The target is a FaeA/PapI family transcriptional regulator from Escherichia, or possibly one domain of it. The site spans two helices, the loop and strand that follow one of them, and the C-terminal end of the chain. The binder is a nanobody, numbered sequentially rather than by an antibody scheme. All structures and binding effects here are computed predictions, not experimental measurements.

Target sequence: MKKNHSLIVRFLIAKKNIGVDNVSTREIADSIELTIYQARQQLEYLCQYGVVERISTERGRPTMWRIPC

Starting nanobody: QVQLQESGGGLVQAGGSLRLSCAASGRTSSITRMGWFRQAPGKEREFVATVIKLVDLPVYADFVKGRFTLSRDNAKNMVYLQMNSLKPEDTAVYYCGANVFSRTGGRQRYTLYWGQGTQVTVSS

A model of the two together, with the target as the first chain:
């Protein structure tokens, strides 16, 4: 579980470094070979501890995530 | 709520090494990231290195190029920056910074705390 947390954070940092601040749960899941459900669970945990932020979206749009400033 | 104290700065010749230390005190359990920024005269403060505490992940600015290593002592809430192969352009005041996470009224909030800085001077 710690390994997946670290992989997600590394991926988000890499995206931020190329100017992409917000990343969907699906893209995160695909990048580290998790199901969407598994990725969401990992992201919710990281969010609970303030490591990532959930970006509020309108109904029907995918949940997005970013590294906080 | 969080106090940061840097130490270890000084004067060193090009090619030399220094080790900076930062001690955190206060409500340190809420620190999510801790690390180093620097500011040269007439320039903006720039990122050097940080560690994301929960996942113990160090992140470095591109200009570091393997010359600096960030490490941490969890038991003492200490962060260290080992600086090797120093160059005159590394001359700056180095600041310890900590990003603190909290919830106020159900909203997540991040507060950035700074130390007073420690001078690093690299002579040619």
């Amino acid at each position: 579980m710690k390994k997946n947390h670290s992989l997600i954070v590394r991926f988000l940092i890499a995206k931020k470094n190329i100017g992409v601040d917000n990343v969907s749960t699906r893209e995160i899941a695909d990048s580290i070979e998790l199901t969407i459900y598994q990725a969401r669970q990992q992201l919710e945990y990281l969010c609970q501890y303030g490591v990532v932020e959930r970006i509020s979206t309108e109904r029907g749009r995918p949940t997005m995530w970013r590294i906080p400033c | 709520q969080v106090q940061l104290q840097e130490s270890g700065g000084g004067l060193v010749q090009a090619g030399g090494s220094l080790r900076l230390s930062c001690a955190a005190s206060g409500r340190t359990s809420s620190i999510t990231r801790m690390g180093w920024f620097r500011q040269a005269p007439g320039k903006e403060r720039e990122f050097v290195a940080t560690v994301i505490k929960l996942v113990d992940l160090p992140v470095y600015a591109d200009f570091v190029k393997g010359r600096f290593t960030l490490s941490r002592d969890n038991a003492k809430n200490m962060v260290y920056l080992q600086m090797n192969s120093l160059k005159p352009e590394d001359t700056a005041v180095y600041y310890c910074g900590a990003n603190v996470f909290s919830r106020t009224g159900g909203r997540q909030r991040y507060t950035l705390y700074w130390g007073q800085g420690t001078q690093v001077t690299v002579s040619s």

At the start, the nanobody's CDR2 supplies aliphatic packing: I52 against target V51, L54 against target Y45, Y49 and V51, V55 against target H5 and S6, L57 against target V9 and R10, and V59 against target I13. In CDR3, F101 lies on target Y49 and G50, and Y110 on target G50, E53 and P68. The hydrogen bonds go to the target's backbone, from R33 in CDR1 to P68 and C69, and from CDR3 residues N99 to C69, Q108 to C47 and Y110 to G50. Each trial mutates the best nanobody so far, the template, and is compared with it.

Trial 1, V55T/Y110F, ranks far lower than the starting template. No reliable complex emerges, so there are no new contacts to inspect. Threonine puts a hydroxyl where valine met target H5 and S6, while phenylalanine removes one from the ring beside target G50, E53 and P68. Either change in polarity could be responsible.

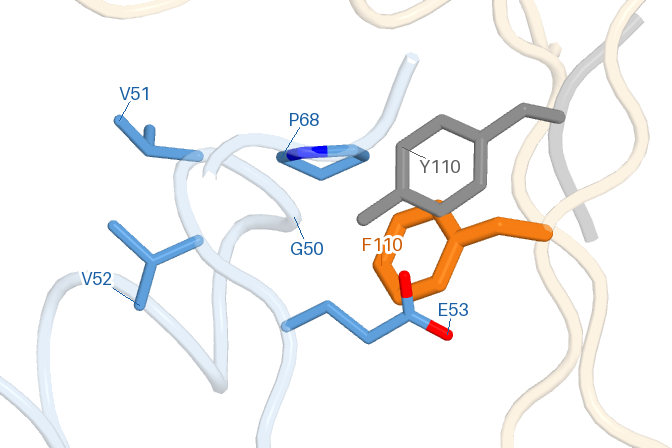
Y110F beside target G50, E53 and P68, with the old side chain in gray, the new one in orange and target residues in blue. Here and below, any dashes link polar atoms that lie close in one sampled model; the text counts only contacts that most of the models share.

Trial 2, N99I, is predicted to bind more tightly and becomes the template. The asparagine's hydrogen bond to the backbone of target C69 gives way to a glancing contact, and nanobody R33 loses its bond to C69 too. These contacts do not explain the gain, though they suggest that the bonds to the target's last residue are dispensable.

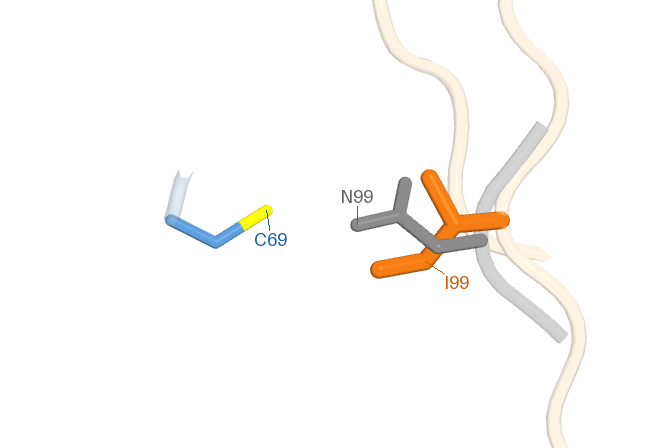
N99I next to target C69.

In trial 3, F101W/Y110F is strongly disfavored by the calculation. The variant cannot be placed on the target with confidence. Tryptophan may be too large for the spot on target Y49 and G50 that F101 occupies. Y110F is shared with trial 1, which casts suspicion on losing the hydroxyl, but neither trial isolates it.

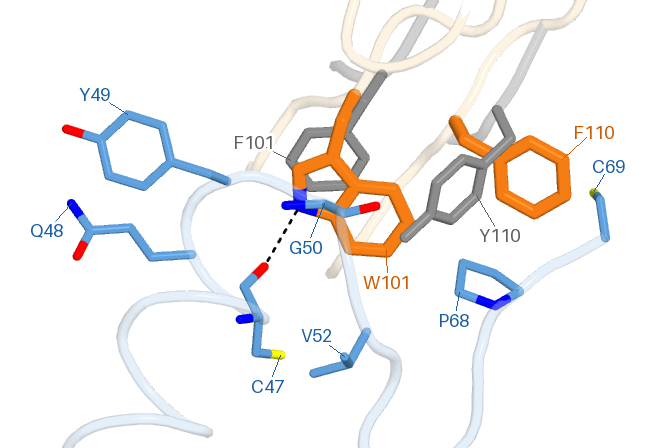
F101W and Y110F with target Y49, G50, V52 and P68.

Trial 4, V59I/R103H, ranks about level with the template and is not kept. The larger I59 turns what is now a marginal contact with target I13 into proper packing. In CDR3, H103 bonds to the backbone of target Q48 where arginine bonded to that of C47, and nanobody Q108 gains bonds to the target backbone at C47 and V52. The added contacts bring no net advantage.

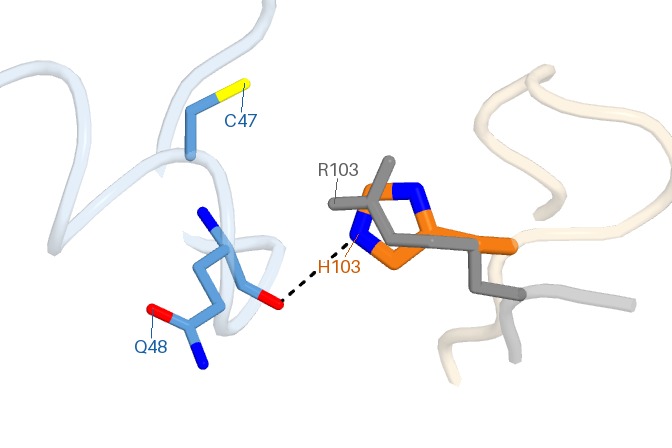
R103H beside target C47 and Q48.

With I52L in trial 5, the modelled interaction gets much weaker. Isoleucine rests against target V51, whereas the leucine variant has no dependable binding geometry. Since the two side chains are isomers, the likely issue is shape: moving the branch one carbon outward may put bulk where this patch has no room for it.

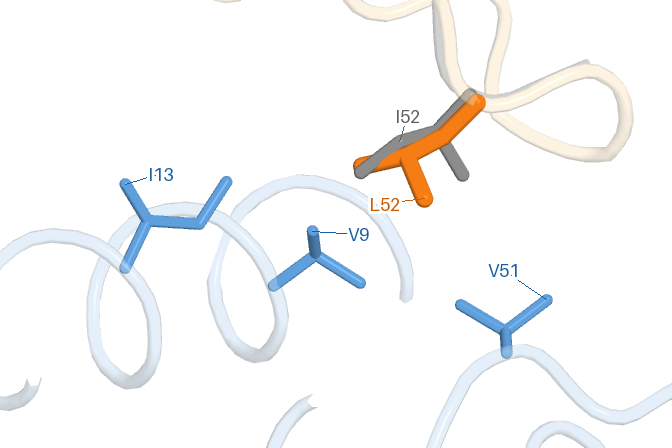
I52L with target V9, I13 and V51.

Trial 6, L57Y/R103Y, is predicted to bind more weakly. Y57 lies against target R10 and I13, giving up the leucine's contact with target V9. Y103 only grazes target C47 and Q48 and lacks the arginine's hydrogen bond to the backbone. Each ring gives something up, and their costs cannot be separated.

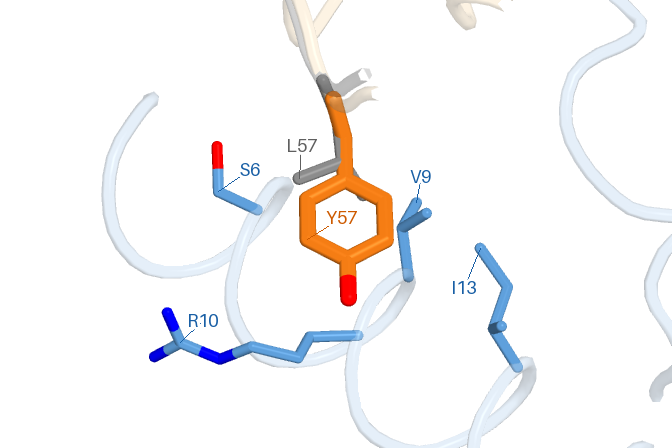
L57Y along target S6, V9, R10 and I13.

Trial 7 combines T32I/F101L and ranks lower. In CDR1, I32 settles against target G50, which threonine only brushed, but L101 covers just target Y49 where phenylalanine spanned Y49 and G50. A flat ring may suit the exposed backbone of a glycine better than leucine does, although T32I could also contribute.

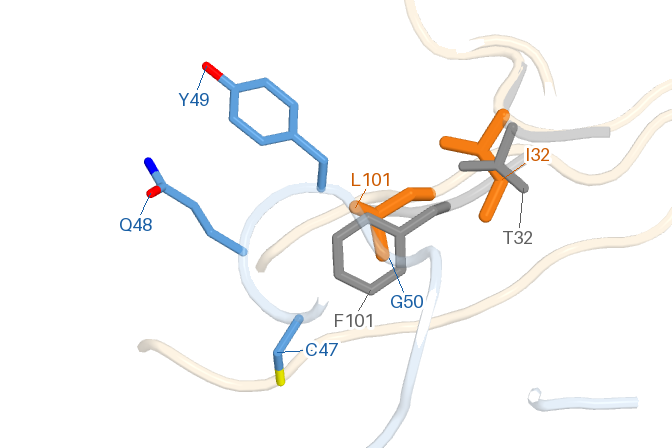
T32I and F101L near target Q48, Y49 and G50.

R103K, in trial 8, leaves predicted binding essentially unchanged, and the template stays. Lysine keeps the positive charge but loses the hydrogen bond to the backbone of target C47 and finds no lasting contact in its place. That bond apparently contributes little.

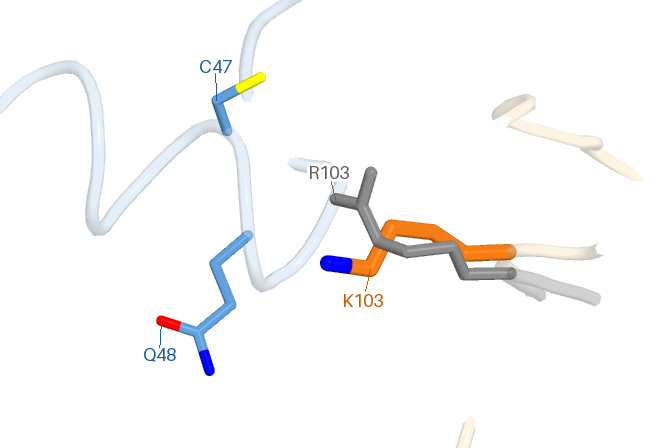
R103K beside target C47 and Q48.

Trial 9, L54Y, is predicted to bind far more weakly. Leucine sits among target Y45, Y49 and V51, a largely hydrophobic cluster where the helix runs into the loop. With tyrosine, no convincing complex forms. A plausible reading is that the long, rigid ring and its polar tip do not fit a recess that suits leucine.

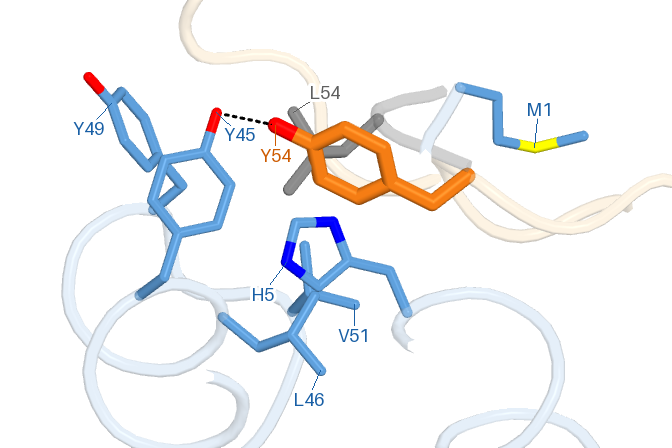
L54Y among target Y45, L46, Y49 and V51.

Trial 10, I52V/P58E, ranks far higher, and both mutations join N99I in the template. Though smaller, V52 keeps target V51 and adds target V9. E58 comes lightly against target R10, where proline had no stable contact; the charges are complementary, but no salt bridge appears. Elsewhere, nanobody framework residue F47 now meets target N17, CDR3 residue L112 meets target C69, and Y110 moves its hydrogen bond along the target backbone from G50 to V52. Such scattered changes suggest that the whole nanobody seats itself differently, an effect that cannot be assigned to either mutation alone.

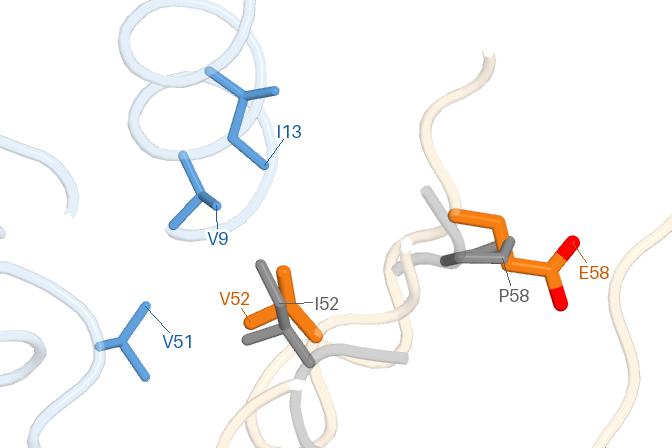
The I52V/P58E variant with target V9, I13 and V51.

In trial 11, R103F/Y110R makes the modelled interaction much weaker. In the template, R103 now lies against target Q48 and bonds to its backbone, while Y110 covers target G50, E53 and P68. The variant has no trustworthy placement. Arginine might in principle pair with target E53, but nothing here suggests that it can stand in for the ring.

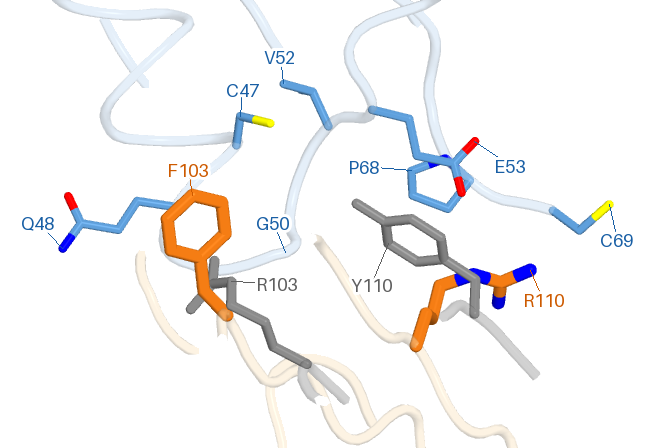
R103F and Y110R with target Q48, G50, V52, E53 and P68.

Trial 12, E58W/Y110N, is disfavored by the calculation. W58 makes a backbone hydrogen bond with target R10. N110 bonds to target E53 and still touches P68, but loses the tyrosine's packing on target G50 and E53 and its bond to the V52 backbone. The new polar contacts seem not to repay the loss of the ring, of the charge at 58, or of both.

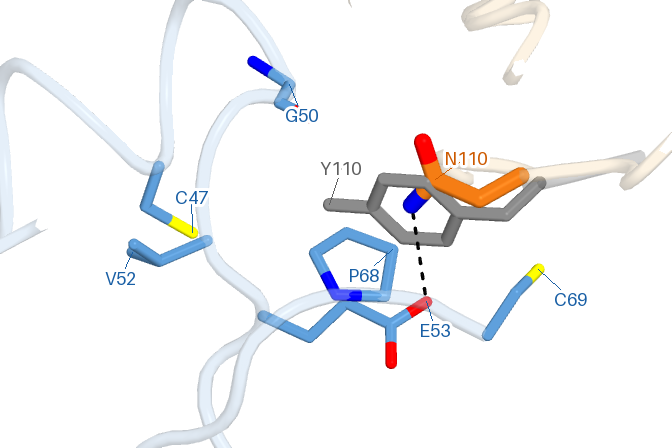
Y110N beside target G50, V52, E53 and P68.

Trial 13 introduces R33V/V55L and ranks far lower. V33 has no persistent contact with the target, so the arginine's bond to the backbone of target P68 goes unreplaced. L55 keeps target H5 and trades S6 for V9 and L46. Nanobody L57 picks up target S6, but F47 leaves target N17 and nanobody V52 leaves target V9, as though the seating from trial 10 were partly undone.

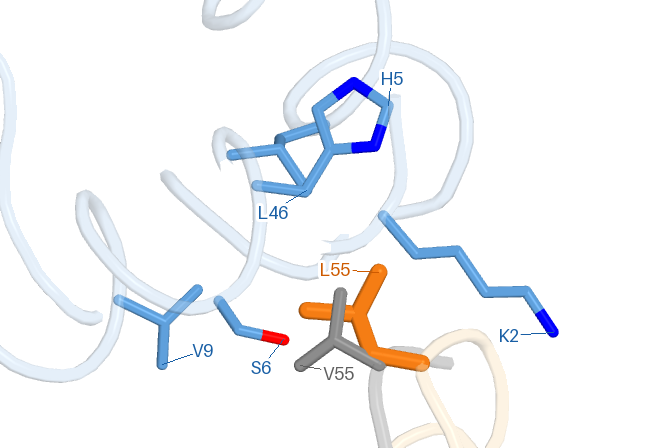
V55L with target H5, S6, V9 and L46.

For trial 14, L57E/F101L, the prediction is weaker binding. E57 lies along target S6, V9 and R10 and forms a salt bridge with R10, and nanobody T50 gains target I13. Against that, L101 only skims target Y49 and G50, nanobody V55 loses target S6, and Y110 loses its bond to target V52. As in trial 7, F101L accompanies thinner loop packing and a lower rank, though again with a partner mutation.

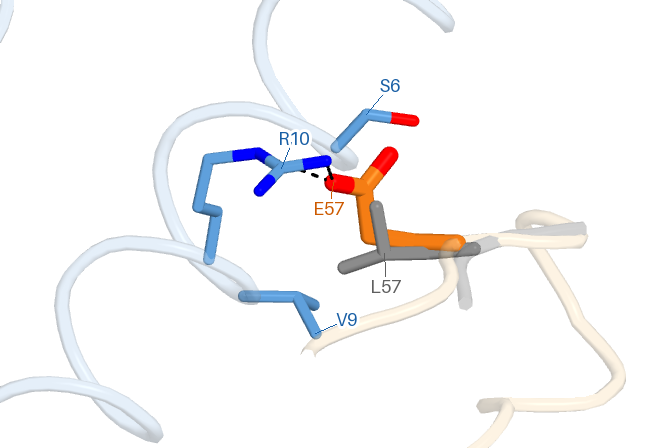
L57E along target S6, V9 and R10.

Trial 15, S29D, makes no appreciable difference to the ranking and is not carried forward. Neither serine nor aspartate at this CDR1 position holds a contact with the target, so the added charge presumably has little to act on.

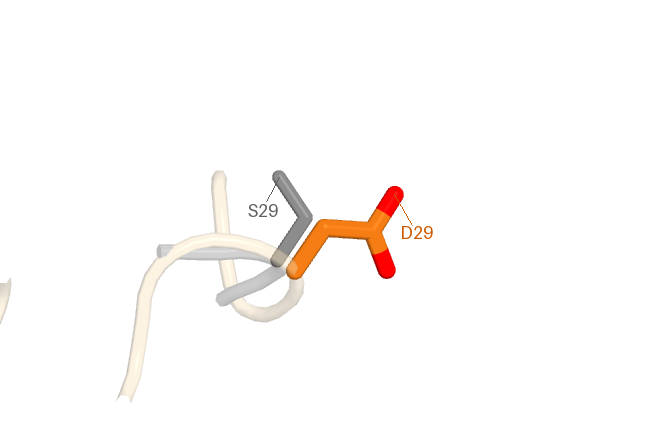
S29D, with no target residue near enough to be drawn.

In trial 16, L57R/Y110L is heavily disfavored by the calculation. No well-defined complex is obtained, so any explanation rests on the template. Arginine would bring a positive charge up to target R10, and leucine at 110 would remove both the ring over target G50, E53 and P68 and the hydrogen bond to target V52. Either could be costly.

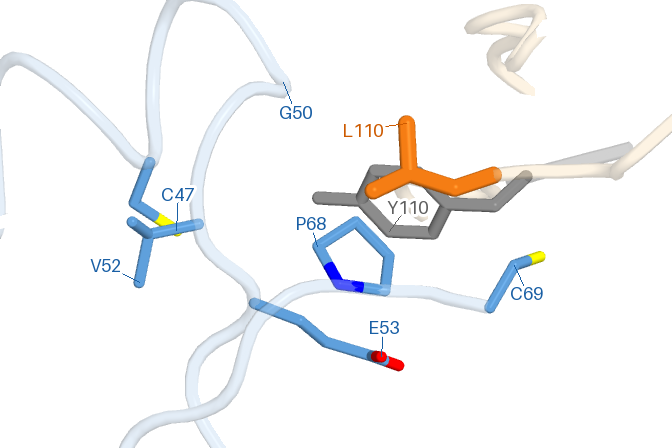
Y110L, with the variant superimposed on the template's pose, near target G50, V52, E53 and P68.

The modelled interaction gets weaker in trial 17 with L57I/R103Y. I57 keeps target V9 and R10 and adds S6, while Y103 exchanges the arginine's packing and hydrogen bond at target Q48 for faint contacts. Nanobody T32 gains target G50 and Q108 gains target V52 and E53, but nanobody F47, V52 and L112 lose target N17, V9 and C69, respectively. The interface seems to shift unhelpfully, and either mutation could drive that.

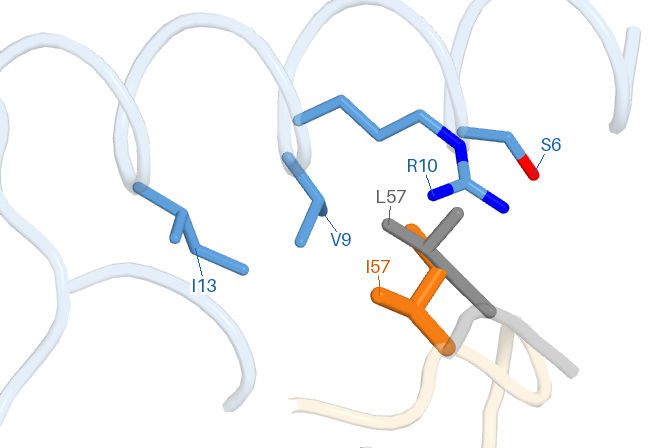
L57I along target S6, V9, R10 and I13.

Trial 18, R33Y/V55I, is predicted to bind more tightly and becomes the template. Where arginine bonded to the backbone of target P68, Y33 bonds to that of target V51 and packs against V51 and I67. Tyrosine plausibly suits this spot because it serves both a backbone polar group and the hydrophobic side chains around it. I55 keeps target H5 and swaps S6 for the nonpolar V9. Nanobody T32 also gains packing and a hydrogen bond at the target G50 backbone, and F47 adds target I13. The gain belongs to the pair.

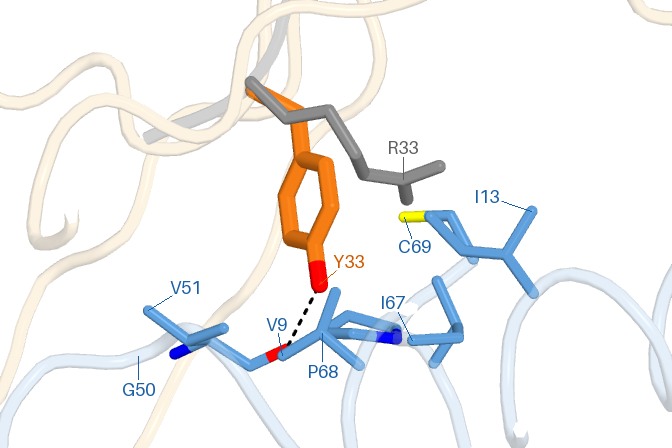
R33Y with target G50, V51, I67 and P68.

Trial 19, Y33I, ranks lower, so tyrosine stays. Isoleucine cannot make the side-chain hydrogen bond to target V51 and scarcely reaches V51 or I67, and nanobody I99 loses its packing on target C69. This single mutation indicates that hydrophobicity alone is not enough at 33, and that the tyrosine's reach, its hydroxyl or both matter.

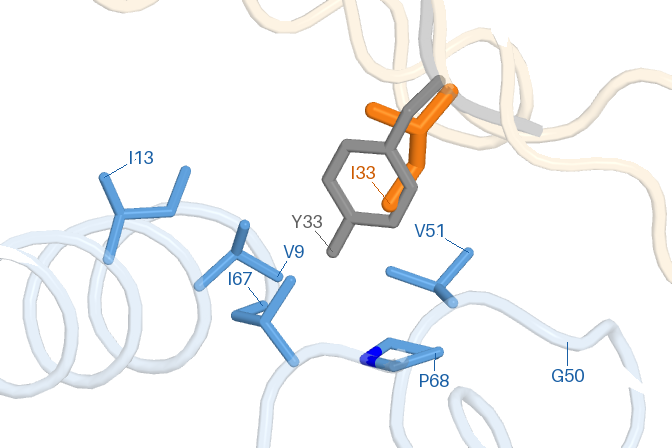
Y33I with target G50, V51, I67 and P68.

The best design overall is that of trial 18, carrying R33Y/I52V/V55I/P58E/N99I. It ranks far above the starting nanobody, and its interface is predicted with confidence.

Final nanobody: QVQLQESGGGLVQAGGSLRLSCAASGRTSSITYMGWFRQAPGKEREFVATVVKLIDLEVYADFVKGRFTLSRDNAKNMVYLQMNSLKPEDTAVYYCGAIVFSRTGGRQRYTLYWGQGTQVTVSS

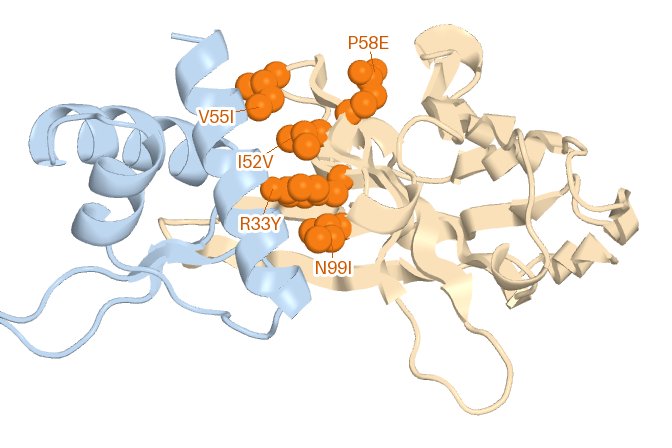
The whole final complex, with the target in pale blue, the nanobody in pale orange and the side chains that differ from the start as orange spheres.

The predictions favor a binder that brings closely sized aliphatic side chains to the target's helices and V51. On the nanobody, that means valine at 52 against target V9 and V51, leucine at 54 among target Y45, Y49 and V51, and I55, L57 and V59 along the target helix from H5 to I13. Framework F47 extends this surface to target N17, and E58 makes a backbone hydrogen bond with target R10. Around target G50 and the C-terminal tail, the calculation prefers aromatics: tyrosines at 33 and 110, which both pack and bond to the target backbone, and phenylalanine at 101. Nanobody T32 supports them at target G50, with nonpolar I99 and L112 against the tail.

The clearest things to avoid, each disfavored as a single mutation, are leucine at 52, tyrosine at 54 and isoleucine in place of Y33. Every variant replacing nanobody L57, F101 or Y110 also ranks lower, though always with a second mutation present. Position 29 accepts aspartate and 103 accepts lysine, without predicted benefit. An extra hydrogen bond or salt bridge does not reliably raise the ranking; the predictions favor polar contacts that come with well-fitted packing.